The target is Peptidase C15 from Cyanobacteriota.

Target sequence: MTKRILLTSFDIWEAHHRSNASDDLIAAMSQPQRFAEWREKVTVLRKLPVDFQAAPQQVIAQIDAWQPEIIVCCGMAESRTKLTVESNGKHQSKILQTSIDVDRLVEDLTVTQVSDDAGDFVCNHLYYSVLQYIQTYRLSCQCLFIHVPVLHEVNLEPVLQDFLTILQLLQQI

Starting minibinder sequence: MMERIMAMLDARGVRDSVVYRFDGGRVVKVELFPSRPRSREQEDATREFMRERNIELEIYRAQ

Structure prediction before any mutation:
Amino acid sequence: MTKRILLTSFDIWEAHHRSNASDDLIAAMSQPQRFAEWREKVTVLRKLPVDFQAAPQQVIAQIDAWQPEIIVCCGMAESRTKLTVESNGKHQSKILQTSIDVDRLVEDLTVTQVSDDAGDFVCNHLYYSVLQYIQTYRLSCQCLFIHVPVLHEVNLEPVLQDFLTILQLLQQI
Amino acid sequence: MMERIMAMLDARGVRDSVVYRFDGGRVVKVELFPSRPRSREQEDATREFMRERNIELEIYRAQ
Repeated sequence: MTKRILLTSFDIWEAHHRSNASDDLIAAMSQPQRFAEWREKVTVLRKLPVDFQAAPQQVIAQIDAWQPEIIVCCGMAESRTKLTVESNGKHQSKILQTSIDVDRLVEDLTVTQVSDDAGDFVCNHLYYSVLQYIQTYRLSCQCLFIHVPVLHEVNLEPVLQDFLTILQLLQQI
Repeated sequence: MMERIMAMLDARGVRDSVVYRFDGGRVVKVELFPSRPRSREQEDATREFMRERNIELEIYRAQ
């Protein structure tokens, strides 16, 4: 039995960037020999605008239209060296926790850890907005946010392997 | 195939978000959310590209 997974990536957010690491990771995972492990229905929403209103609107529209069981939103974290799985999103004094057991998810991974601070920009806002939408409408789906480090020749394979393992583990929850 | 579609869209100046729906590792549907009008020639070429590959295509207006 397989779950519908919605994956998302962000567009570039600085004029000097050539790409966004979250989108680079999704591109890398889509190579045919890797994608064979994706046996089921997946929706990939690529290059979300870096915009506080448009990004959550597009993700929520996909939730409504396709009813994913798992939502994995990905964004770039330039200052981090590991893949980081976010435990919560914040808005002002409110904190919303993912219903996914992030500590268990990262337990046996090699270049991935839990983060408790998704920042204070569009990534965190998207996370909070989707978690709030799920809670408000009592949806049965679950949402996770993953920050992707800048990808280069040395770290691509370990990061990609951890990411693919996360997706496999999410199929089992 | 997703990268081929992305490259084709990039060559036509489409920088907007794209939705790819997969079934068994194969792209079965693409949805476009343009922020700007596209020329009819570009849109027709995109529709033909998808039709030739049996990919369902939907193009939404901005918002």

None of these binders has been made or assayed, so every structure and every effect on binding is a prediction.

The first variant carries E3K, in the binder's first helix, and predicted affinity decreases. Binder E3 rests against target A27 and forms a salt bridge with target R46, whereas lysine only grazes target S30. Binder M6 also loses its packing against target K47. The likely cost is trading an ion pair for a positive charge near an arginine.

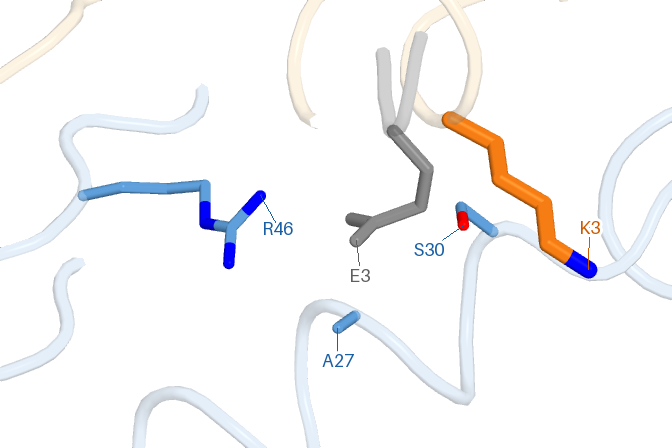
E3K near target A27, S30 and R46, with the old side chain in gray, the new one in orange and target residues in blue. These views use one predicted model apiece and draw its polar contacts as dashes; the text counts only contacts that most of the models share.

E3I, also made on the starting design, is expected to hurt. Isoleucine gives up the contacts with target A27 and R46 for a faint touch on S30. Elsewhere, binder M6 comes away from target K47, and binder D23 loses its salt bridge to target K41. Since isoleucine is neutral, losing the glutamate appears costly even without added repulsion.

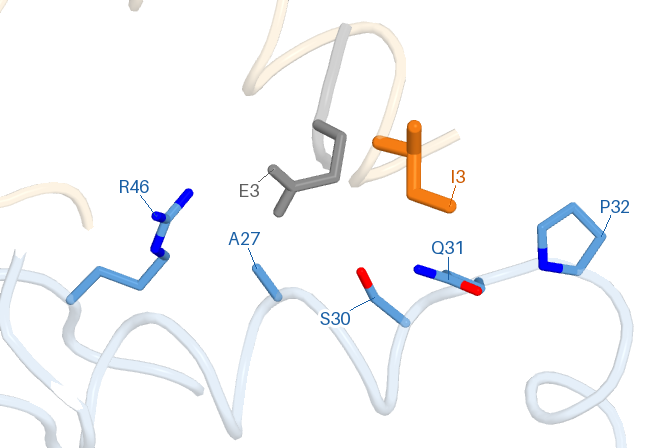
E3I, shown with target A27, S30, Q31, P32 and R46.

R21N, in the binder's first strand, gives a poorer predicted binder than the start. The arginine hydrogen bonds to target T43 and Q62 and lies against T43 and W66. Asparagine keeps only the hydrogen bond to T43, probably because it is too short to reach the others. The salt bridge from binder D23 to target K41 also disappears.

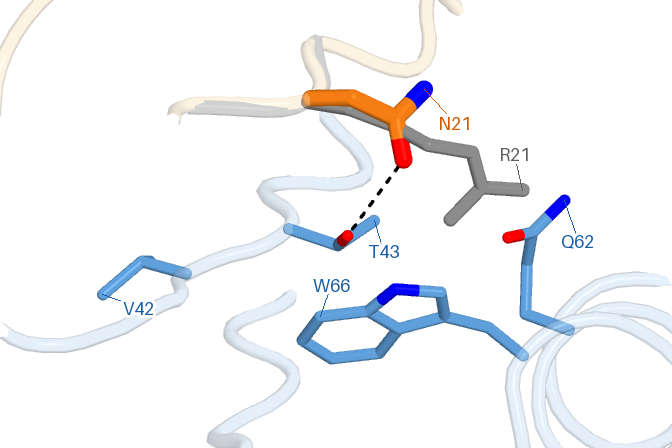
R21N beside target V42, T43, Q62 and W66.

With R38L, in a binder loop, predicted affinity increases. Neither arginine nor leucine makes a consistent contact with the target here, so the contacts do not explain the gain. An effect on the binder's own conformation or charge is possible. R38L is carried forward, and this variant becomes the best design so far.

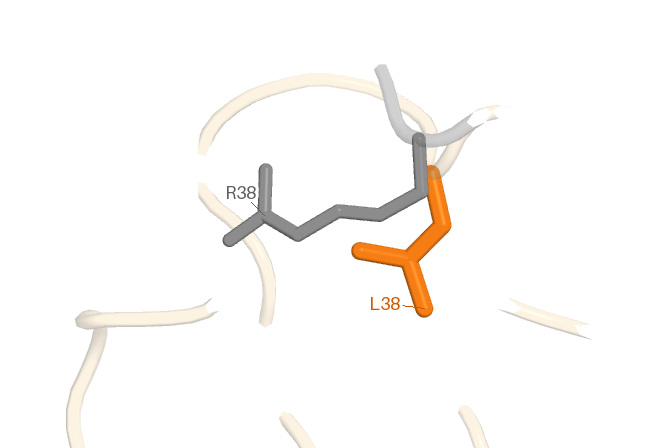
R38L, with no target residue near enough to be drawn.

Adding R21A to the R38L design is expected to reduce affinity sharply. In the model of that design, binder R21 packs against target W66, although its hydrogen bonds are not evident. Alanine merely brushes target V42 and T43. An arginine can lay its long chain and flat guanidinium group over an indole ring, and a methyl group presumably leaves that surface uncovered.

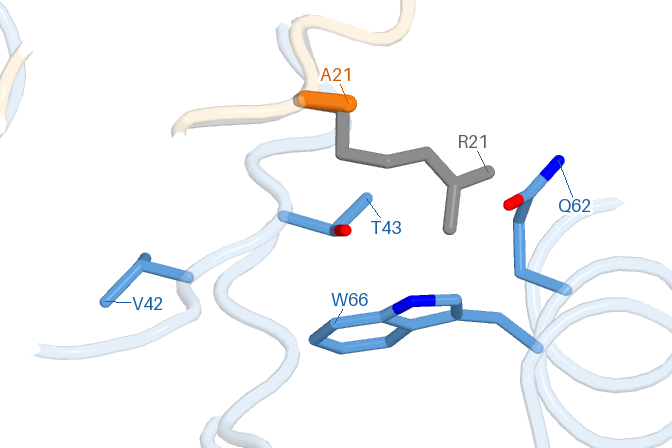
R21A, with target V42, T43, Q62 and W66 around it.

R21E, on the same background, is predicted to destabilize the complex. The arginine's packing against target W66 gives way to glancing contacts with V42, T43 and W66. Glutamate is shorter, and its negative charge is probably a poor match for the electron-rich face of a tryptophan.

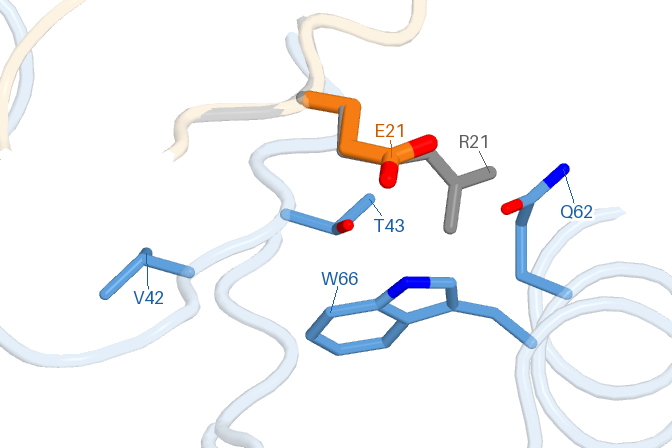
R21E and the neighboring target residues V42, T43, Q62 and W66.

D16G, in the binder's first strand, is expected to help when added to R38L. The aspartate has no persistent target contact, and glycine comes only marginally within reach of target R46 and K47, which explains little. Glycine's backbone freedom may let the adjoining strand settle against the target. D16G+R38L is now the best design so far.

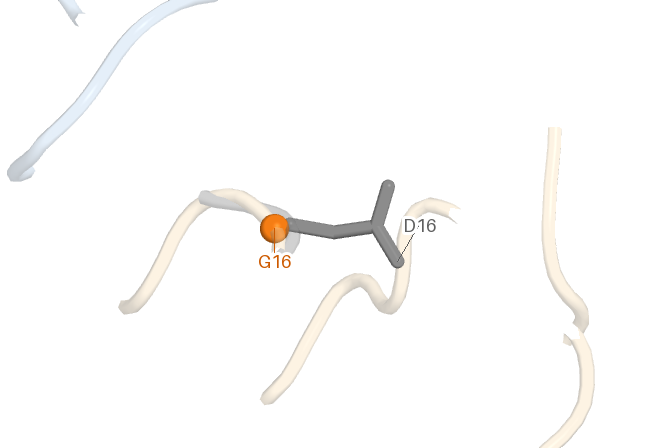
D16G, in a view with no target residue close enough to include.

F22W, in the same strand, leaves predicted affinity about the same as for D16G+R38L. Binder F22 sits against target F35, V42 and V44 and shares a backbone hydrogen bond with V42. Tryptophan keeps F35 and V44 and reaches target R39, but loses both kinds of contact with V42. The gains and losses may offset each other, and F22 is retained.

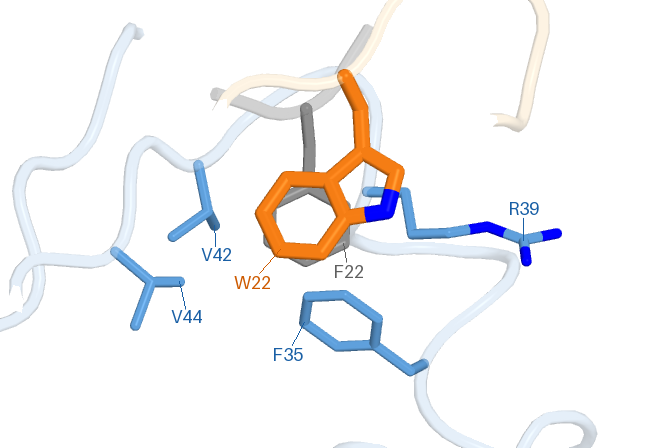
F22W among target F35, R39, V42 and V44.

F22L is expected to neither help nor hurt appreciably. Leucine preserves the backbone hydrogen bond to target V42 and the packing against F35 and V42, while exchanging V44 for W38. This hydrophobic patch seems to accept nonpolar side chains of several shapes, with or without a ring. The best design so far keeps F22.

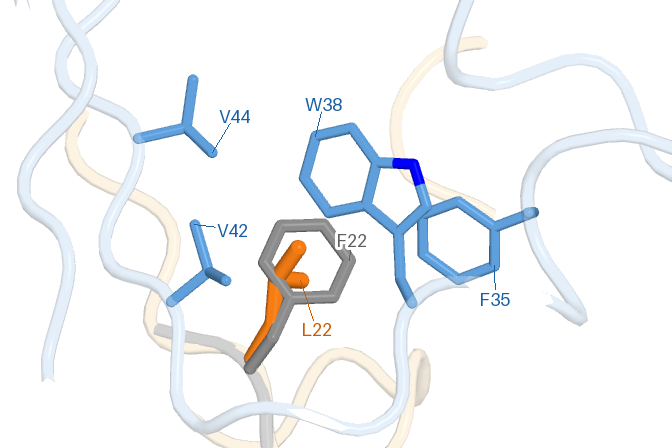
F22L among target F35, W38, V42 and V44.

Predicted affinity decreases with R21T. In the D16G+R38L model, binder R21 hydrogen bonds to target T43 and Q62 and packs against T43 and W66, while threonine holds no lasting contact. Threonine generally suits a strand, but that apparently cannot make up for the lost reach.

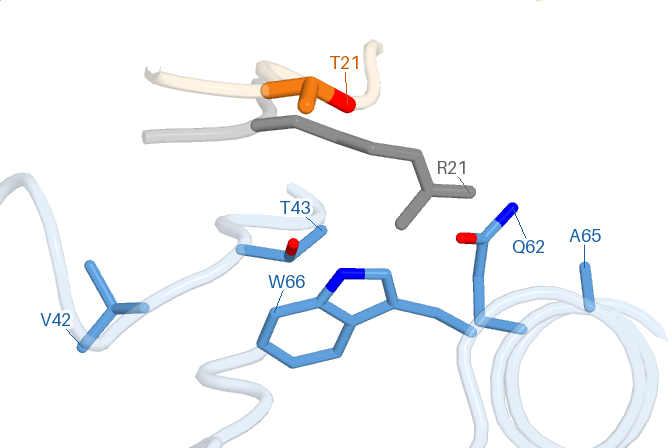
R21T, shown with target V42, T43, Q62, A65 and W66.

The E3V variant is a poorer predicted binder than the best design so far. Valine only skims target A27 and S30, in place of the glutamate's packing against A27 and salt bridge to R46. Together with the lysine and isoleucine variants, this suggests that the position is valuable for the carboxylate it offers to R46.

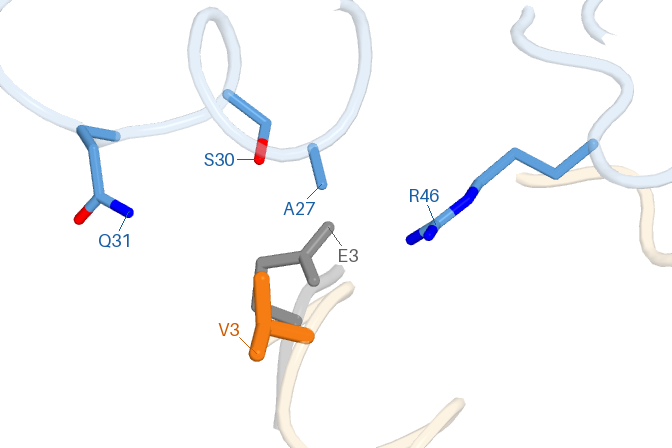
E3V near target A27, S30, Q31 and R46.

M2L, in the binder's first helix, is predicted to destabilize the complex greatly. Binder M2 lies against both target V44 and R46 in the best design so far, and leucine keeps only R46. The two side chains are similar in size and both nonpolar, so shape is the likely issue: a flexible, unbranched methionine may fit where a forked leucine cannot.

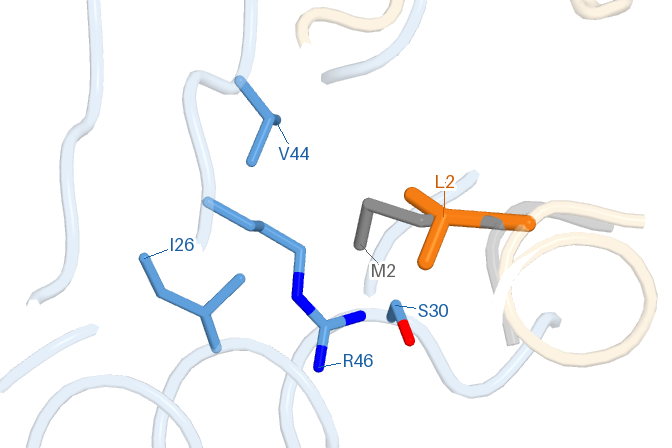
M2L beside target I26, S30, V44 and R46.

M2S is expected to reduce affinity. Serine loses the packing against target V44 and R46 and makes just a light contact with S30, as might be expected of a small polar residue. The predicted penalty is nonetheless smaller than for leucine, which retains more packing, so lost contacts alone do not account for the order.

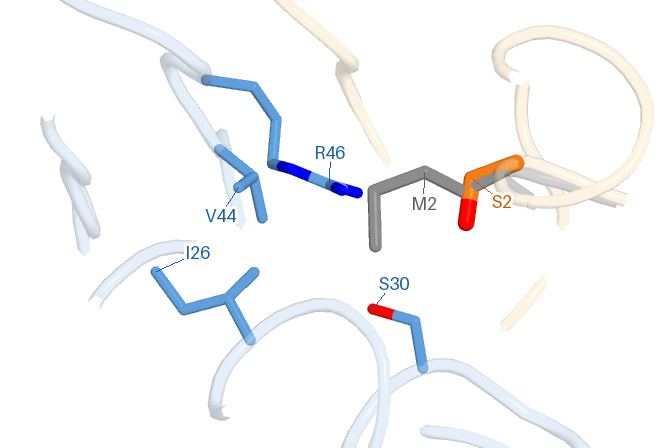
M2S, with target I26, S30, V44 and R46 in view.

Y20K, in the binder's first strand, brings a large decrease in predicted affinity. The backbone hydrogen bond with target V44 survives, but where the tyrosine leans on target R46, lysine puts a positive charge close to that arginine. Repulsion and the loss of the ring plausibly outweigh the new packing of lysine against V44 and of binder M2 against target S30.

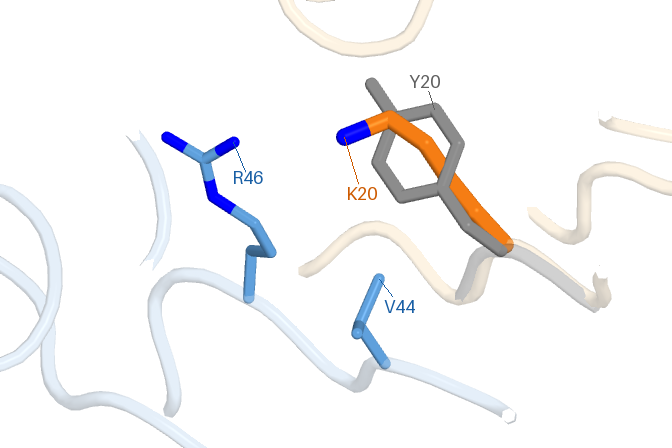
Y20K next to target V44 and R46.

Y20W is expected to hurt substantially. Tryptophan keeps the backbone hydrogen bond with target V44 and the packing against R46, and adds side-chain contact with V44, so its own contacts do not explain the drop. Binder M2, however, loses its contact with V44. The larger ring may crowd the methionine off a surface that the two positions share.

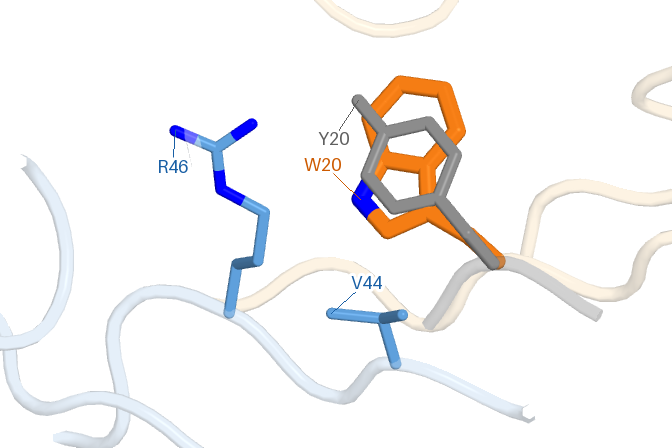
Y20W, drawn with target V44 and R46.

M2I makes a much poorer predicted binder than the best design so far. The methionine's packing against target V44 and R46 dwindles to slight contacts with S30 and R46. Both branched replacements fare worse than serine, which suggests that ill-fitting bulk here may cost more than an empty space.

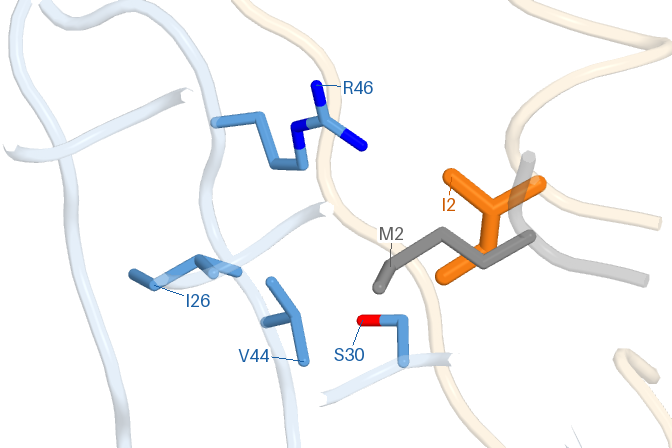
M2I in the vicinity of target I26, S30, V44 and R46.

The best design overall is D16G+R38L, a far better predicted binder than the start, and its interface is modelled with confidence.

Final sequence: MMERIMAMLDARGVRGSVVYRFDGGRVVKVELFPSRPLSREQEDATREFMRERNIELEIYRAQ

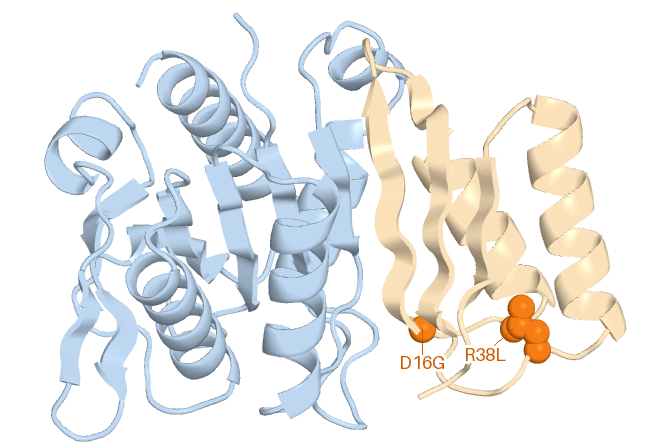
The whole final complex, with the target in pale blue, the binder in pale orange and the mutated residues of D16G+R38L as orange spheres.

For this target, the predictions favor a binder strand paired with the target strand running from V42 to R46. Binder V18, Y20 and F22 form backbone hydrogen bonds with target R46, V44 and V42, respectively. Around this pairing, binder S17 hydrogen bonds to target Q58 and the K47 backbone, binder V19 packs against target L45 and Q62, binder M6 covers target R46 and K47, and binder E31 hydrogen bonds to target Q62. These supporting side chains are not varied, so their individual importance is unknown.

The predicted preferences are narrow around target R46: an unbranched methionine at binder position 2, a glutamate at 3 for the salt bridge, and a tyrosine at 20 to lie against the arginine. Binder position 21 favors arginine, long enough to reach target T43, Q62 and W66. Position 22 is more tolerant, with phenylalanine, leucine and tryptophan about equal against the patch around target F35. Glycine at binder position 16 and leucine at 38 are also favored, although they make little or no direct contact.

The changes to avoid in the binder, according to the predictions, are branched or small polar residues at position 2, loss of the carboxylate at 3, positive charge at 3 or 20, a larger ring at 20, and shorter or acidic side chains at 21.